User: Which surface of the target, a plasmid stabilization system protein from Gimesia, does this antibody Fv cover?

Target: MTFRVELSRRAETDIKGIYSYIRKHGPADPNAWKNGLEQKLANLEQFPEACSLAPENDYTREEIRQALYGPFRIVFTIREQRVFVISIRHAARRFLQNDEIDKIK

Starting Fv: VH: QVQLQQSGPRLVRPSQTLSLTCAISGDSTDSLLIYWSWIRQSPSRGLEWLGRTNFRNRSFNDYAVSVKSRITVNPDTSRNQFTLQLNSVTPEDTALYYCARGSIDLRVFGIWGQGTLVTVSS VL: QSALTQPASVSGSPGQSITISCTGTSSDVEGLEYVSWYQQHPDKAPKVLLYEVDERPSGVSSRFSGSKSGNTASLTISGLQAEDQADYHCSSFVADFSTVFGGGTKLTVL

In silico complex, binder last:
Amino acid sequence: MTFRVELSRRAETDIKGIYSYIRKHGPADPNAWKNGLEQKLANLEQFPEACSLAPENDYTREEIRQALYGPFRIVFTIREQRVFVISIRHAARRFLQNDEIDKIK
Amino acid sequence: QVQLQQSGPRLVRPSQTLSLTCAISGDSTDSLLIYWSWIRQSPSRGLEWLGRTNFRNRSFNDYAVSVKSRITVNPDTSRNQFTLQLNSVTPEDTALYYCARGSIDLRVFGIWGQGTLVTVSS
Amino acid sequence: QSALTQPASVSGSPGQSITISCTGTSSDVEGLEYVSWYQQHPDKAPKVLLYEVDERPSGVSSRFSGSKSGNTASLTISGLQAEDQADYHCSSFVADFSTVFGGGTKLTVL
């Protein structure tokens, strides 16, 4: 059974920002980061329910999960047979608030 | 190595549907991070982005407000191609139509098809 | 009525430098952080010159450079050559994740 991964507009903006940051400031290879992210997202198509509940889950009604990719959290929810990626965030950043999650479609 | 080859009719009557196809050669259609767009060009409006799709996330289509009520962009994984359908065309839809490949990370159209001039007239 | 405004034409002589401006005219433009520039020769598709204001893809000459100040991005072509005669387009993302293009600038090399 395979899920379809869907990126929110917030997640798209996050990917753009992280890629641009790595290209401009880091010694890391931004293309290697992007390729690894793609592979991690593809893995969510198979076993998204094996991923841990995210800390945001403590105060939202929607079940929020996360997958770790290096220092980044891939924050998502499962809607029917779709994995909806809410945001991709550096683990040092604050957790999303309930009103932020409600705005992400 | 990725190449885009366009096909479709060059003359369409007003009120009909304009349909164009963009065939993709290469391995990039299975990426969640690559978007496939239609862009048109006319002397009066210049370059105009119309919409985009992704082969793996088909729920994630975006369309320009100016055409949103009339446009559909469809990926076809089995044929490695994507299509433009623009309904209820008028002479103002006469333009040179391009398909293009972009990515989320760069926000740029790096690979373009050869272009198809479509004339809408009786 | 593009959200991005470019001059209709510019001209210069071989060896000179010229600058083409791209000015945001709407709050929908993301502060011009993601401005791209395209070169288009007659009967050809556009080709990327710059992205993210000032980044050059591999294979693009260092004669092409970009900058921004306030609500205006600029493309500068130094050491102007005959083959630089073309149309130049800027683009950016708007707040709703659609793409907007400037009206285009025709560069004539005298």

Expert: It covers two helical stretches, R9 to K24 and K34 to E45, and the strand from R4 to L7. Charged side chains mix here with hydrophobic ones such as V5, I15 and L41. H: and L: mark the binder's heavy and light chains, target residues have no prefix, and numbering is sequential along each chain. All structures and outcomes are model predictions, so experiments might show something different.

User: What does a step combining H:R56M and L:F97T do?

Expert: The pair is predicted to bind far worse than the start, which remains the current lead. H:R56 forms a salt bridge with E45, and L:F97 rests against R9 and T13. Losing the charge or the ring could matter, but the variant has no reliable pose to inspect.

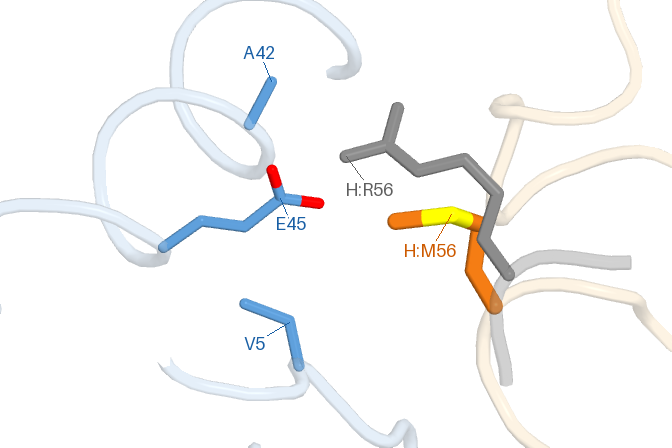
H:R56M beside V5, A42 and E45, with the old side chain gray, the new one orange and target residues blue. Here and below, any dashes link polar atoms that lie close in one sampled model; the text follows the consensus of the predictions, so the two can differ.

User: What about H:S31K with L:Y51D?

Expert: This step is favored by the calculation and becomes the current lead. H:K31 lies against E38, replacing serine's hydrogen bond, while L:D51 forms a salt bridge with R23, which tyrosine only grazes. Both new charges complement their neighbors, so either may help, although L:E30 loses its bridge to K16.

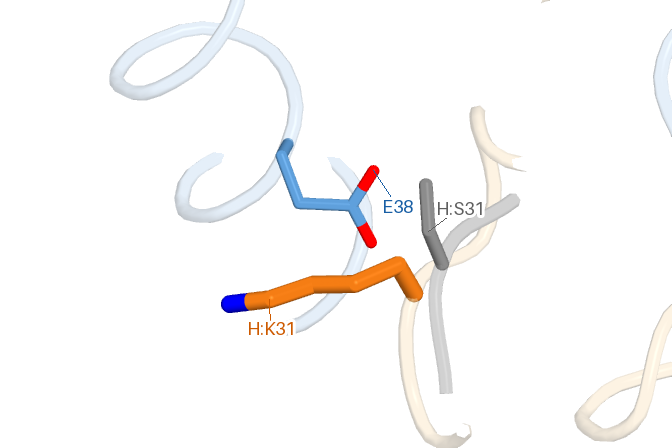
H:S31K beside E38.

User: And H:L106I?

Expert: It underperforms in silico, so leucine stays. Isoleucine touches Y19, whereas leucine has no consistent contact in the current lead. The contacts do not explain the decline.

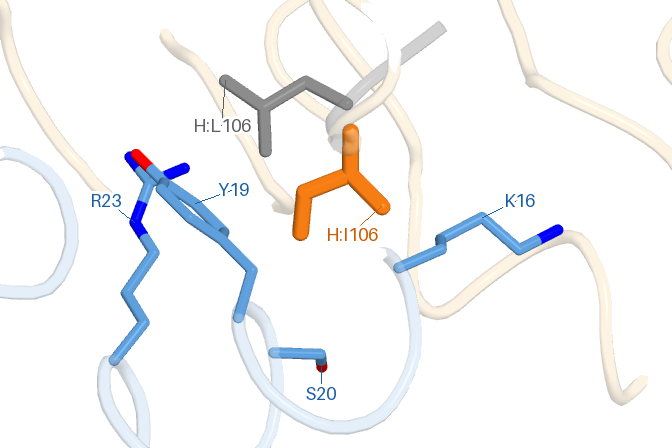
H:L106I with K16, Y19, S20 and R23.

User: How do H:I104R and L:D96E fare?

Expert: They are strongly disfavored by the calculation and are dropped. H:I104 sits against hydrophobic I15, while L:D96 has no regular partner. A long, charged arginine may fit poorly there, but the swaps come together and the variant's pose is uncertain.

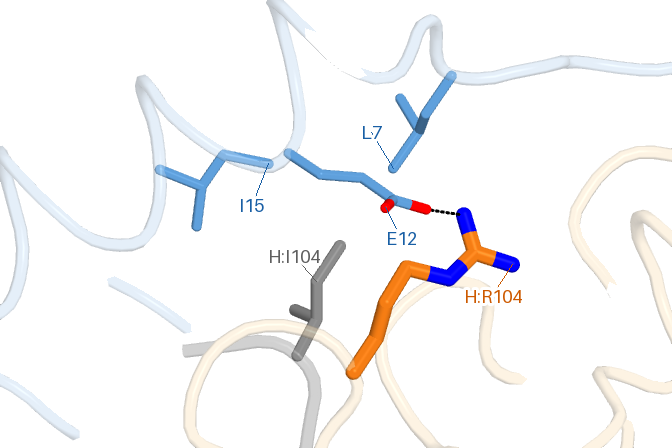
H:I104R with L7, E12 and I15.

User: What happens with L:E55K?

Expert: Predicted binding is worse, and glutamate is retained. It has no persistent contact at this stage, whereas lysine lies against R23. Bringing two positive charges together is a plausible cost.

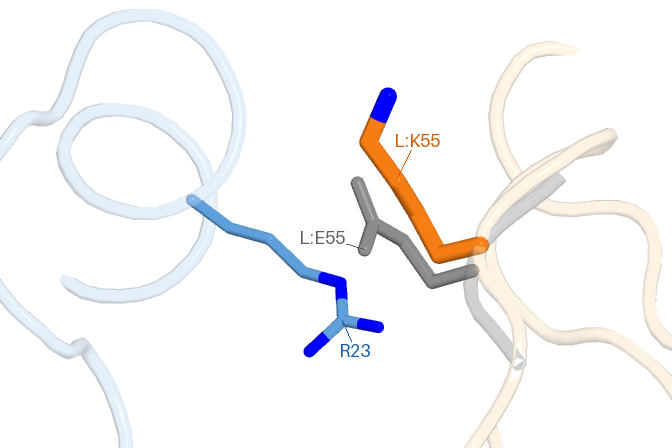
L:E55K near R23, with the old binder laid onto the new pose.

User: What about H:F60N with L:D51Y?

Expert: The combination underperforms in silico and is set aside. H:F60 only brushes L7, while asparagine hydrogen-bonds to the L7 backbone and E12 and touches R9. Tyrosine, however, gives up the L:D51 salt bridge to R23. That loss may outweigh the new bonds, though neither swap is isolated.

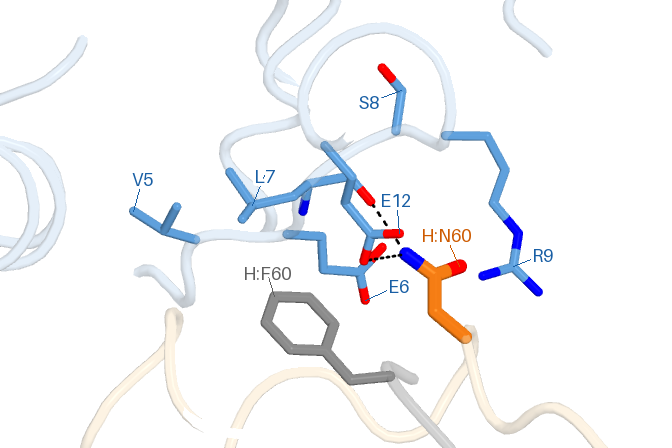
H:F60N with target residues V5 through R9 and E12.

User: And H:K31S with H:F60G?

Expert: Predicted binding is about the same, so the current lead stands. Serine regains its hydrogen bond to E38, and glycine removes the ring near L7. H:R58 and H:S59 gain strand contacts, while H:L33 loses its L37 contact and its backbone bond to E38. These effects may cancel.

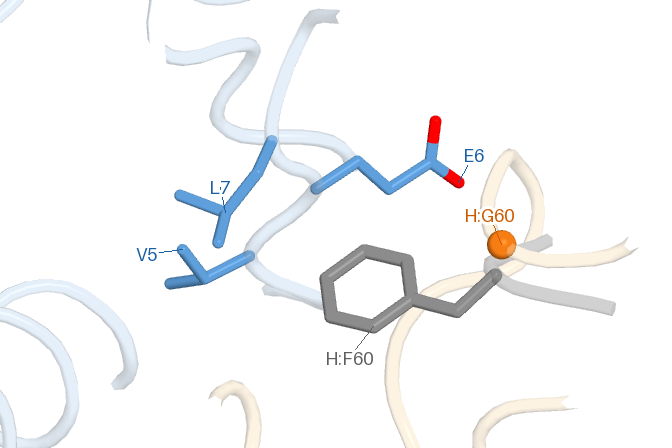
H:F60G beside V5, E6 and L7.

User: What do H:L32D and L:F97Y do together?

Expert: They are predicted to bind far worse and are not kept. H:L32 nestles against V5 and L41, while L:F97 has no stable contact in the current lead. No dependable pose emerges, but putting a charge on that hydrophobic patch is a reasonable suspect.

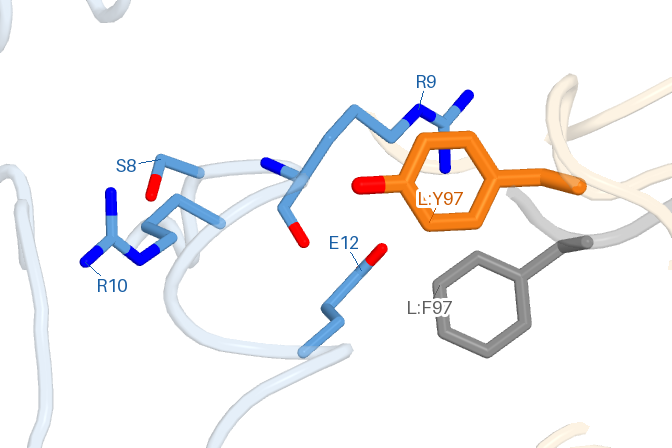
L:F97Y near S8, R9, R10 and E12, with the variant laid onto the earlier design's pose.

User: And H:D105V with L:F97Y?

Expert: This pair outperforms the current lead in silico and replaces it. Valine keeps aspartate's contact with Y19 and also reaches K34, plausibly suiting the ring and lysine's hydrocarbon stem. L:Y97 now lies against R9 and E12 and hydrogen-bonds to T13 and the backbones of R9 and T13. L:D54 and L:E55 also gain salt bridges to K24. Neither swap can take sole credit.

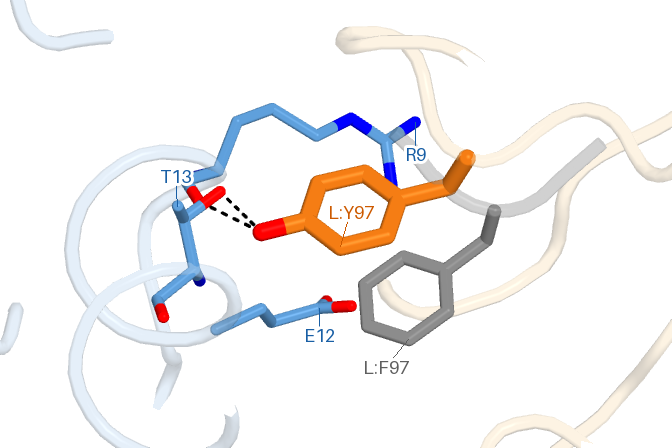
L:F97Y with R9, E12 and T13.

User: What does H:F60G do alone?

Expert: It is predicted to bind better and is carried forward. Phenylalanine now contacts E6 and L7, whereas glycine just skims R9. H:R58 gains contact with E6, but H:N57 and L:Y97 lose hydrogen bonds, so the contacts give no clear explanation. Glycine may let the loop settle more comfortably along the strand.

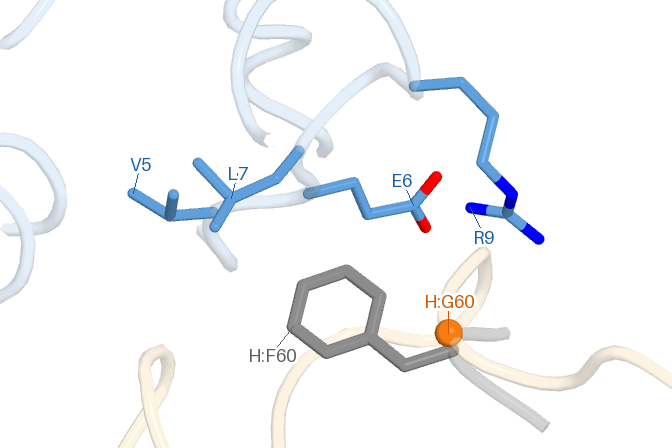
H:F60G with V5, E6, L7 and R9.

User: How about H:L33F with L:E52R?

Expert: The calculation disfavors this step, leaving the current lead in place. Phenylalanine reaches beyond leucine's partner E38 to L7, I15, K34, L37 and L41. Meanwhile, arginine replaces the L:E52 salt bridges to K16 and R23 with a like charge beside R23, and L:D51 loses its bridge too. The charge reversal looks the likelier cost.

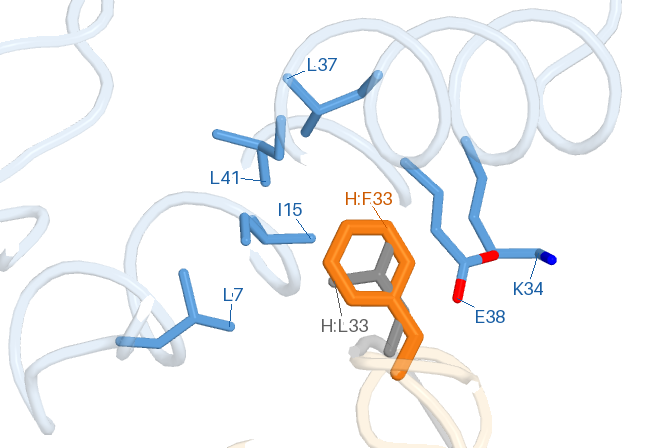
H:L33F among L7, I15, K34, L37, E38 and L41.

User: And L:Y34F?

Expert: It comes out about level in silico, and tyrosine stays. Either ring rests against K16, suggesting that the hydroxyl contributes little.

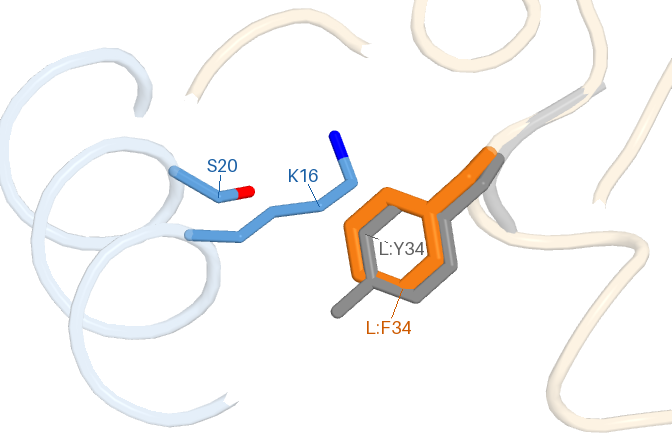
L:Y34F beside K16 and S20.

User: What about H:L32D by itself?

Expert: Predicted binding is far worse, so leucine remains. Leucine contacts V5 and L41 and bonds to E38 through its backbone, whereas the aspartate variant cannot be placed reliably. This swap alone is enough for a large drop, which supports a need for a hydrophobic side chain here.

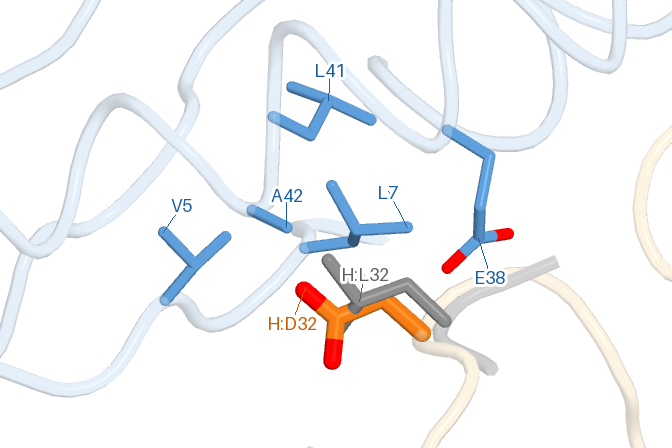
H:L32D near V5, L7, E38, L41 and A42, with the variant laid onto the earlier design's pose.

User: How do H:I104V and L:D51K fare?

Expert: They underperform in silico and are discarded. The shorter valine keeps isoleucine's contact with E12 but misses I15. Lysine forfeits the R23 salt bridge, and the bridges from L:D54 and L:E55 to K24 also disappear. Poorer packing, poorer charge pairing or both could be responsible.

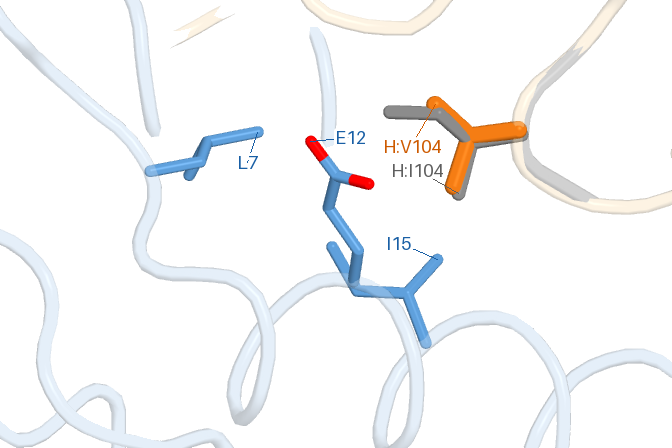
H:I104V with L7, E12 and I15.

User: What does H:L33F do on its own?

Expert: The prediction is essentially unchanged, and leucine is kept. The ring again touches a broader patch, including L7, I15 and L41, while H:K31 loses contact with E38. More contact brings no evident gain, and this result points to L:E52R as the liability in the earlier pair.

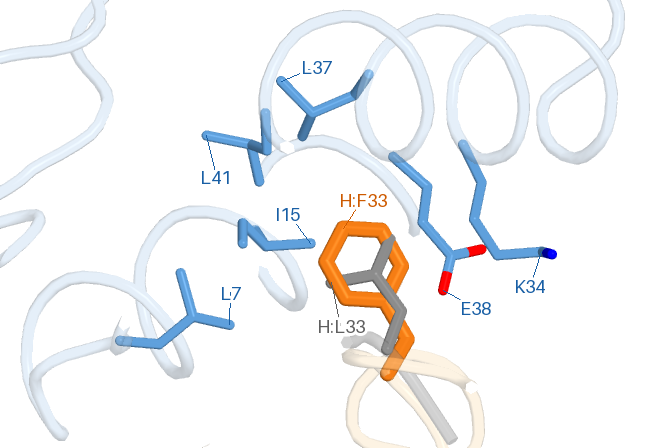
H:L33F with L7, I15, K34, L37, E38 and L41.

User: And H:I104F?

Expert: It is heavily disfavored by the calculation and is not adopted. Phenylalanine retains the E12 and I15 contacts and adds L7, but H:V105 and H:R107 both lose their hold on K16, and H:R58 approaches the like-charged R82. The bulky ring may displace its loop.

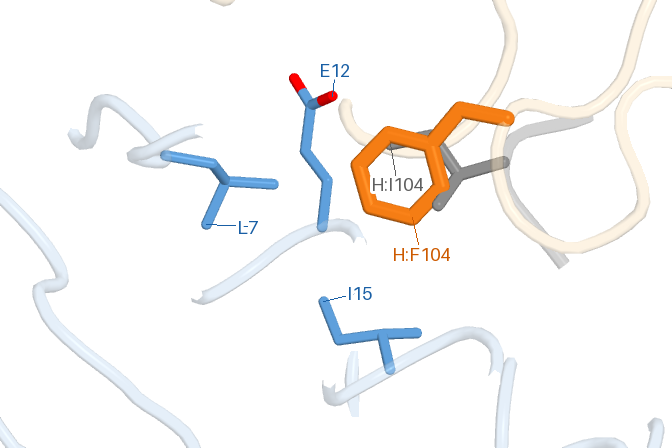
H:I104F beside L7, E12 and I15.

User: Which design ranks best overall?

Expert: The one carrying H:S31K, H:F60G, H:D105V, L:Y51D and L:F97Y. It is predicted to bind far better than the start, with a confidently modelled interface.

Final Fv: VH: QVQLQQSGPRLVRPSQTLSLTCAISGDSTDKLLIYWSWIRQSPSRGLEWLGRTNFRNRSGNDYAVSVKSRITVNPDTSRNQFTLQLNSVTPEDTALYYCARGSIVLRVFGIWGQGTLVTVSS VL: QSALTQPASVSGSPGQSITISCTGTSSDVEGLEYVSWYQQHPDKAPKVLLDEVDERPSGVSSRFSGSKSGNTASLTISGLQAEDQADYHCSSFVADYSTVFGGGTKLTVL

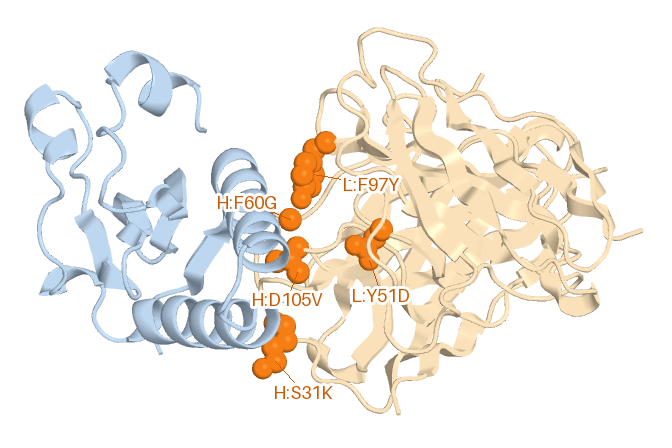
The whole final complex, with the target pale blue, the binder pale orange and side chains that differ from the start as orange spheres.

User: What does this target want from a binder?

Expert: The predictions favor hydrophobic side chains of suitable size: leucine at H:32 against V5 and L41, and isoleucine at H:104 against E12 and I15. They also favor acidic residues at L:51, L:52 and L:55, facing the basic patch of K16, R23 and K24, and glycine over phenylalanine at H:60.

H:V105 against Y19, L:Y97 against R9 and H:K31 against E38 belong to favored pairs, so their individual value is less certain. Salt bridges from H:R52 to E12, H:R56 to E45 and H:D62 to R9 round out the modelled interface, and H:33 and L:34 tolerate phenylalanine.

The calculations argue against aspartate at H:32, an aromatic ring at H:104 and positive charges facing R23. With less certainty, they also discourage a charged or shorter side chain at H:104.